A nanobody against Migration and invasion enhancer 1

The nanobody covered a mostly helical surface of Migration and invasion enhancer 1, where charged side chains lay among hydrophobic ones beside a short loop. All structures and changes in binding described here were predicted by computation, and none was measured.

Target sequence: MSQREELNQKPHVDIEYCNVCNSKPQCLELAGLIREQIPEAEVVCRTGRRGSFEVQINDTLVHSKLSSLAFPRYEEVVQNVRNARDGLPVNKVTEQPITDCVVQ

Starting nanobody: QVQLVESGGALVQPGGSLRLSCAASGFSISTYIMRWYRQAPGKEREWVAGIFALTGEPSYEDSVKGRFTISRDDARNTVYLQMNSLKPEDTAVYYCAAVKFEDESNFKPKYYWGQGTQVTVSS

Structure prediction before any mutation:
């Protein structure tokens, strides 16, 4: 591959979130981080199913709150978006542990 | 109305430690992403560490991982940066920032900045 045509790809990120759960701020936070670090990425926050926070990158599901019952690690989502831009594989994201809420 | 006031900057020897504080007024830190940035002379301001609003998950720039720890005290509305194993390369003015992404049309962050506190690591 001459320039690794994957290195110029424009990642598409779709985030389905639960409006009745008040998860829009989490979507905007993640979308903002993605756009901040990968300005060429196209990011959409859309309302969807109750309990959802479902992250797809180029139609690959990398995180499902419906399945894991947890929000994703944002840094790993951002790394997956960079991977997609660079033509590298995207992988499932590690769940966010609920650690600081209980230790305090 | 929103104010961020940093403190704790000092002159310290290499290998030393400092704890920076960022006291917020006019808003609750629990609803904002809180970040530390630093700016060395003649260089651009760079991100050092952050702590997310919802989960409280910390994140760090690679050169400070394992040496710096960001934390928050919601009762005091204050964010801290514990800096250990300080190196001369850590010399900079350190800025606290509060960041919010509320505009879904362009996702540009809104920043509030502190005035900065000077950290100098020198023999």
């Amino acid at each position: 591959m001459s320039q690794r045509e994957e290195l110029n790809q424009k990642p598409h990120v779709d985030i389905e979130y639960c409006n009745v759960c008040n998860s829009k701020p989490q979507c905007l936070e993640l979308a903002g981080l993605i756009r901040e670090q990968i300005p060429e990425a196209e990011v959409v926050c859309r309302t969807g199913r109750r309990g959802s926070f479902e992250v797809q990158i180029n139609d690959t599901l990398v995180h499902s709150k419906l399945s894991s019952l947890a929000f994703p690690r944002y840094e790993e989502v951002v790394q997956n978006v960079r991977n997609a831009r660079d033509g590298l594989p995207v992988n499932k994201v590690t769940e966010q542990p609920i650690t600081d809420c209980v230790v305090q | 109305q929103v104010q961020l006031v940093e403190s704790g900057g000092a002159l310290v020897q290499p290998g030393g430690s400092l704890r920076l504080s960022c006291a917020a007024s006019g808003f609750s830190i629990s609803t904002y992403i809180m970040r530390w940035y630093r700016q060395a002379p003649g260089k651009e301001r760079e991100w050092v560490a952050g702590i997310f609003a919802l989960t409280g998950e910390p994140s760090y720039e690679d050169s400070v991982k394992g040496r710096f720890t960001i934390s928050r005290d919601d009762a005091r509305n204050t964010v801290y940066l514990q800096m250990n194993s300080l190196k001369p390369e850590d010399t900079a003015v350190y800025y606290c920032a509060a960041v919010k992404f509320e505009d879904e049309s362009n996702f540009k962050p809104k920043y509030y900045w502190g005035q900065g506190t000077q950290v100098t690591v020198s023999s």

Residues were numbered sequentially along each chain, without an antibody scheme. Each round tested one or two replacements on the incumbent, the best design up to that point.

Round 1. With glutamine in place of Glu57 in CDR2, the nanobody was expected to be a stronger binder and became the incumbent. The glutamate had formed a salt bridge with target Arg73. Glutamine stayed against that arginine and hydrogen-bonded to target Gln96 and the backbone of Pro72 and Tyr74, while binder Thr55 gained contact with target Phe71. An amide can both donate and accept hydrogen bonds, which probably outweighed the lost charge pair.

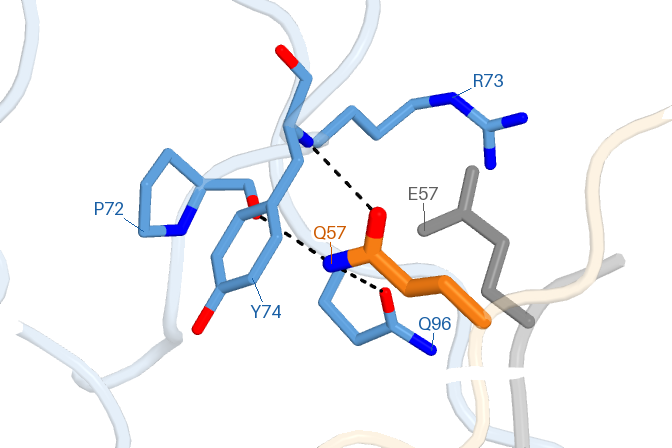
Glutamine (orange) in place of Glu57 (gray), with target Pro72, Arg73, Tyr74 and Gln96 in blue. These views use one predicted model apiece and draw its polar contacts as dashes; the discussion ignores those that don't recur across predictions.

Round 2. Leucine in place of Thr55 and tryptophan in place of Glu104 were expected to make a weaker binder. Leucine kept the threonine's contacts with target Phe71 and Tyr74 and added Gln26. In CDR3, tryptophan gave up the salt bridge to target Lys24 and found no lasting partner, while binder Phe101 and Phe107 lost touch with target Leu28 and Val43, respectively. The losses clustered in CDR3, but neither replacement was tested alone.

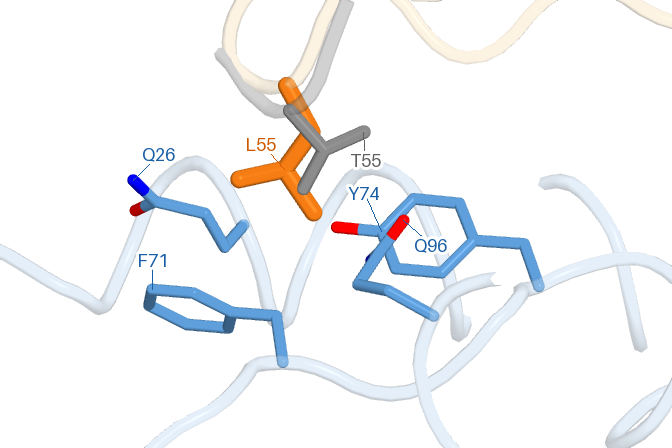
Leucine in place of Thr55, with target Gln26, Phe71, Tyr74 and Gln96.

Round 3. Lysine in place of the binder's Arg35, in CDR1, gave what was expected to be a much weaker binder. The arginine had made a salt bridge with target Glu36, and the variant could not be placed reliably on the target. Positive charge alone seemed insufficient, perhaps because lysine lacks arginine's reach and paired hydrogen bonds.

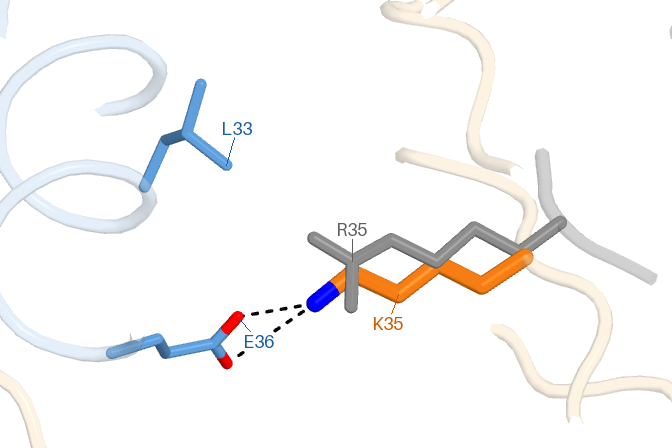
Lysine in place of binder Arg35, with target Leu33 and Glu36.

Round 4. Arginine in place of both Thr55 and Tyr111 was expected to yield a far weaker binder. Arg55 touched target Phe71 but no longer Tyr74, and Arg111 exchanged a hydrogen bond to target Glu36 for a salt bridge. CDR3 also lost some contact with target Lys24 and Val43. The new charge pair may have added little because binder Arg35 already engaged that glutamate.

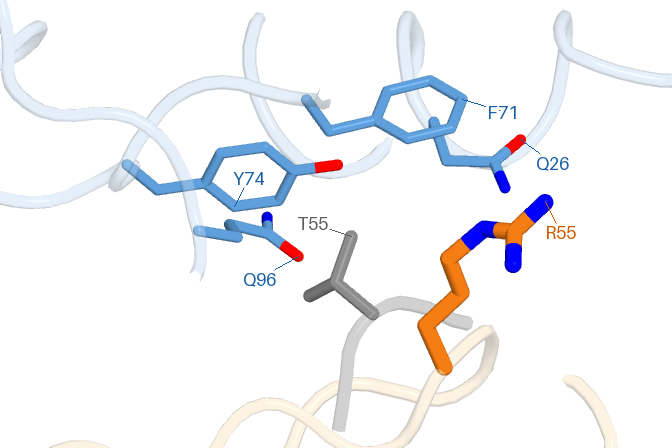
Arginine in place of Thr55, near target Gln26, Phe71, Tyr74 and Gln96.

Round 5. A variant with isoleucine in place of Phe52 and tryptophan in place of Glu104 was expected to be a much weaker binder. Phe52, in CDR2, had rested against target Glu29, Leu33 and Tyr74, and Glu104 had paired with target Lys24. No dependable complex emerged, plausibly because an aromatic contact and a salt bridge were removed together.

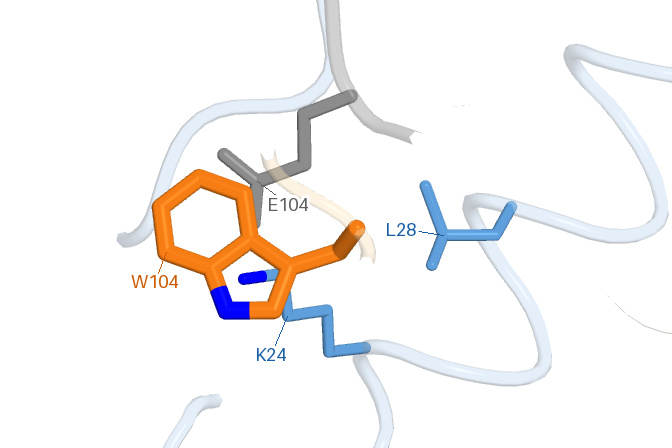
Tryptophan in place of Glu104, with the variant laid onto the earlier design's pose beside target Lys24 and Leu28.

Round 6. Tyrosine went in place of binder Arg35 and serine in place of Asn106, and a far weaker binder was expected. The variant's position on the target was uncertain. Asn106 had only grazed the target's own Arg35, so losing the salt bridge to target Glu36 was the likelier cause, in keeping with round 3.

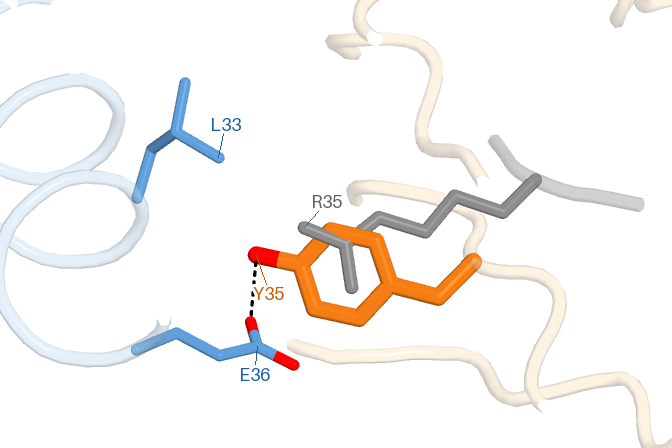
Tyrosine in place of binder Arg35, with target Leu33 and Glu36.

Round 7. With threonine in place of Ile33 and tyrosine in place of Phe101, the design was expected to be a much weaker binder. Ile33 had lain against target Glu29, and Phe101 against target Leu28, Gly32 and Glu36. Both replacements added hydroxyls where close nonpolar contact may have been preferred, but no reliable structure was available to check this.

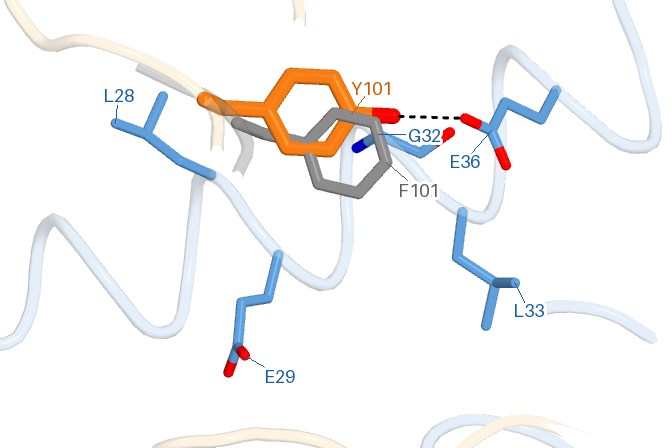
Tyrosine in place of Phe101, with target Leu28, Glu29, Gly32, Leu33 and Glu36.

Round 8. Tyrosine in place of Phe52, together with arginine in place of Asn106, was expected to produce a weaker binder. The new ring kept target Leu33 and Tyr74 but lost Glu29, and binder Glu104 sat less closely against target Lys24. Position 106 still only brushed target Arg35, so the added hydroxyl was a plausible, though unproven, cause.

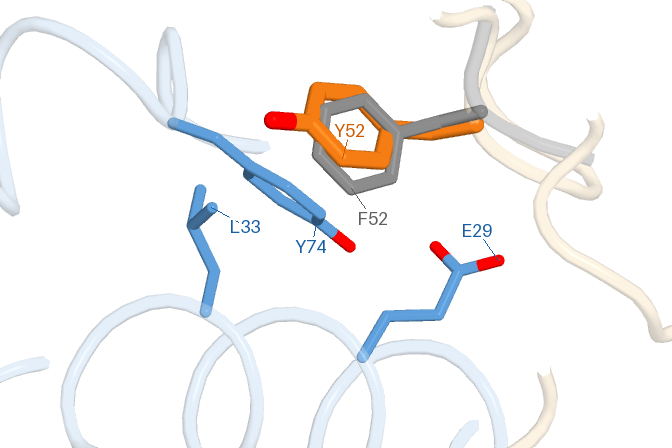
Tyrosine in place of Phe52, with target Glu29, Leu33 and Tyr74.

Round 9. Glutamine in place of Phe107, in CDR3, left a design expected to be a weaker binder. The ring had covered target Leu28, Ala31, Arg35 and Val43, whereas glutamine held no stable contact. Binder Glu104 also lost its salt bridge to target Lys24 and touched Cys45 instead. This largely hydrophobic patch apparently offered little to a polar amide.

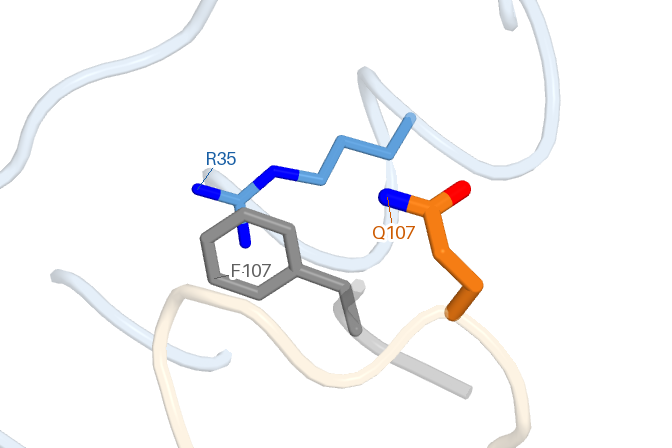
Glutamine in place of Phe107, with the old binder laid onto the new pose beside target Arg35.

Round 10. With arginine in place of Phe52, a far weaker binder was expected. The ring's contacts with target Glu29, Leu33 and Tyr74 gave way to a complex that could not be modelled with confidence. Despite the nearby glutamate, a charged group probably fitted poorly against the leucine and tyrosine.

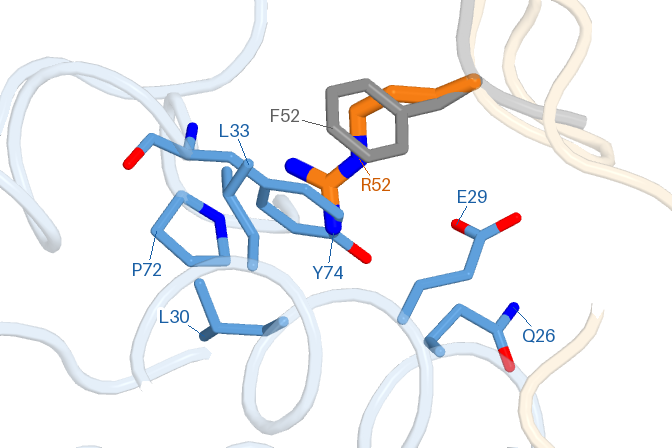
Arginine in place of Phe52, with the variant laid onto the earlier design's pose among target residues including Glu29, Leu33 and Tyr74.

Round 11. Combining tyrosine in place of Phe52 with isoleucine in place of Phe101 was expected to give a much weaker binder. Both phenylalanines had lain against the target helix, and the variant had no trustworthy placement. Tyr52 had appeared in the milder setback of round 8, which suggested that a branched side chain substituted poorly for the flat ring at 101.

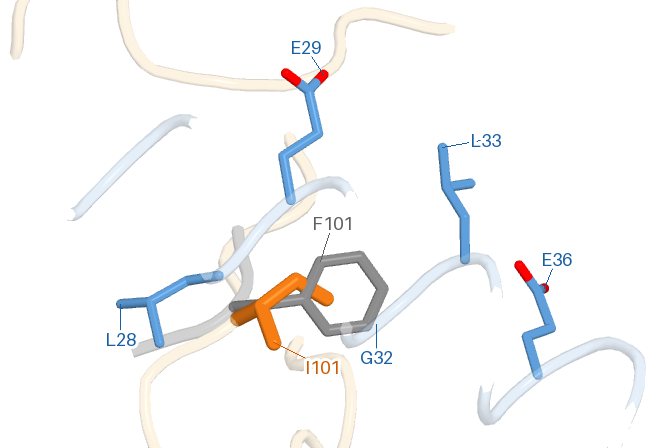
Isoleucine in place of Phe101, with target Leu28, Glu29, Gly32, Leu33 and Glu36.

Round 12. Phenylalanine in place of Leu54 and glutamate in place of Asp103 were expected to make a stronger binder, and both were carried forward. Phe54 kept the leucine's contacts with target Pro25 and Gln26 and reached Glu29, adding a backbone hydrogen bond to it. Asp103 had lacked a steady partner, but the longer glutamate touched target Leu28 and took over the Lys24 salt bridge from binder Glu104. Binder Phe107 gained target Gly32, while Phe101 lost target Leu28. Either replacement could have supplied the benefit.

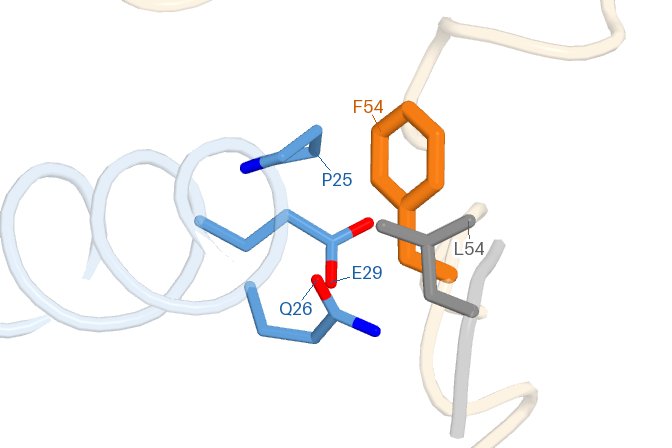
Phenylalanine in place of Leu54, with target Pro25, Gln26 and Glu29.

Round 13. The design with histidine in place of Phe52 was expected to be a weaker binder than the new incumbent. Histidine still met target Glu29, Leu33 and Tyr74, and binder Ile33 and Phe101 gained contact with that leucine. However, binder Phe54 lost its contact and hydrogen bond with target Glu29. The smaller, more polar ring may have supported the rest of CDR2 less well.

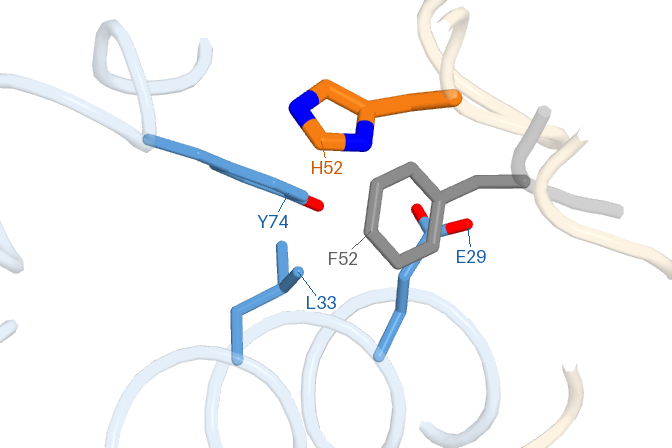
Histidine in place of Phe52, with target Glu29, Leu33 and Tyr74.

Round 14. With valine in place of Thr55 and leucine in place of Pro58, the variant was expected to be a stronger binder and became the incumbent. Threonine had by then touched only target Tyr74, while the similarly shaped but nonpolar valine also reached Gln26 and Phe71. Binder Phe107 picked up target Val43. Position 58 stayed at the fringe of target Glu75, although removing a proline could have helped by altering the loop.

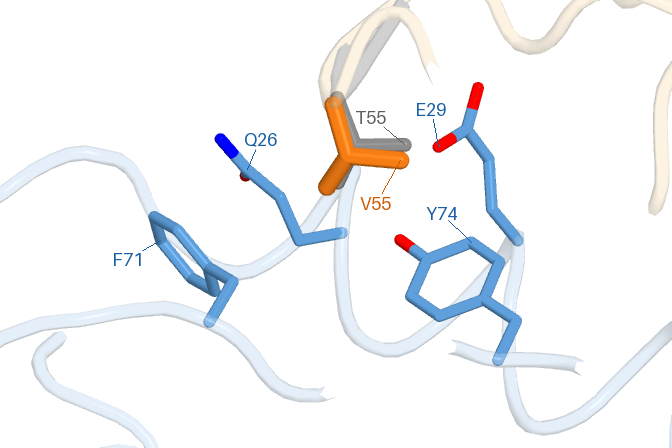
Valine in place of Thr55, with target Gln26, Glu29, Phe71 and Tyr74.

Round 15. Valine in place of Ile33 was expected to give a comparable binder, so the incumbent stayed. Both side chains touched target Glu29, and binder Phe107 traded target Gly32 for Cys45. Isoleucine's extra carbon seemed to matter little.

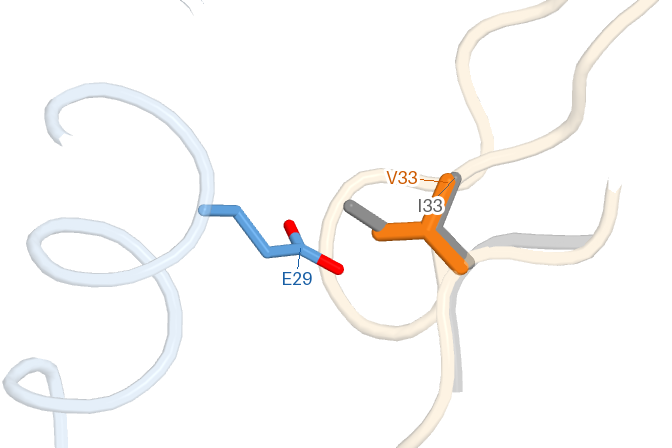
Valine in place of Ile33, with target Glu29.

Round 16. Asparagine in place of Phe101 and tryptophan in place of Phe107 were expected to result in a much weaker binder. Asparagine still touched target Gly32. Tryptophan kept target Gly32 and Arg35 but lost Leu28, Ala31 and Val43, and a new contact between binder Ser59 and target Glu75 did not compensate. The larger ring may have fitted its patch poorly, though losing the ring at 101 could also have contributed.

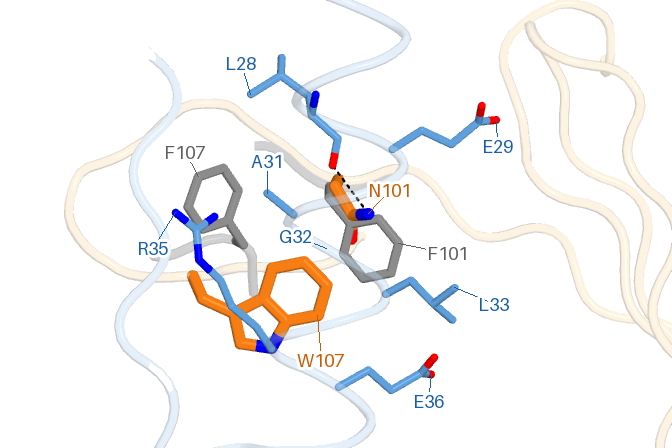
Tryptophan in place of Phe107 and asparagine in place of Phe101, with target residues including Leu28, Ala31, Gly32 and Arg35.

The best design came from round 14 and carried Phe54, Val55, Gln57, Leu58 and Glu103. It was expected to be a far stronger binder than the start, and its interface was predicted with confidence.

Final nanobody: QVQLVESGGALVQPGGSLRLSCAASGFSISTYIMRWYRQAPGKEREWVAGIFAFVGQLSYEDSVKGRFTISRDDARNTVYLQMNSLKPEDTAVYYCAAVKFEEESNFKPKYYWGQGTQVTVSS

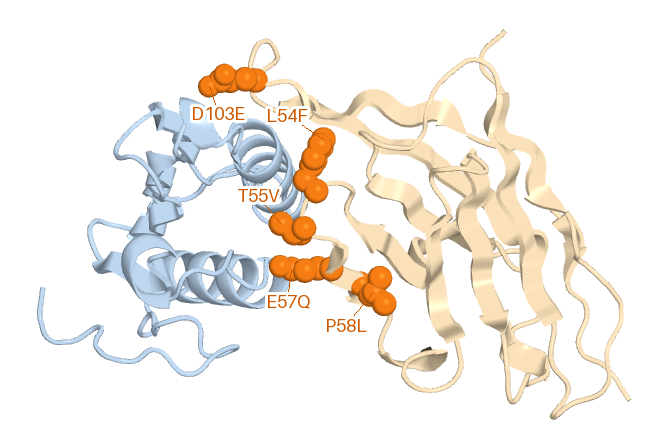
The whole final complex, with the target pale blue, the binder pale orange and the side chains that differ from the start as orange spheres.

Overall, the predictions favored phenylalanines along the target helix: binder position 52 against Glu29 and Leu33 (and nearby Tyr74), 101 over Gly32, and 107 on the patch around Leu28, Ala31 and Val43. The preferred polar partners were arginine at 35 and tyrosine at 111 for target Glu36, and glutamine at 57 for the backbone of target Pro72 and Tyr74. Paired replacements also supported phenylalanine at 54, a small nonpolar residue at 55, and a glutamate at 103 reaching target Lys24, while position 33 accepted isoleucine or valine. The predictions disfavored replacing binder Arg35, even with lysine, and putting polar or charged residues at 52 or 107. Variants that replaced Phe101, or carried tryptophan at 104 or 107 or arginine at 55 and 111, also fared poorly, though those replacements were tested only in pairs.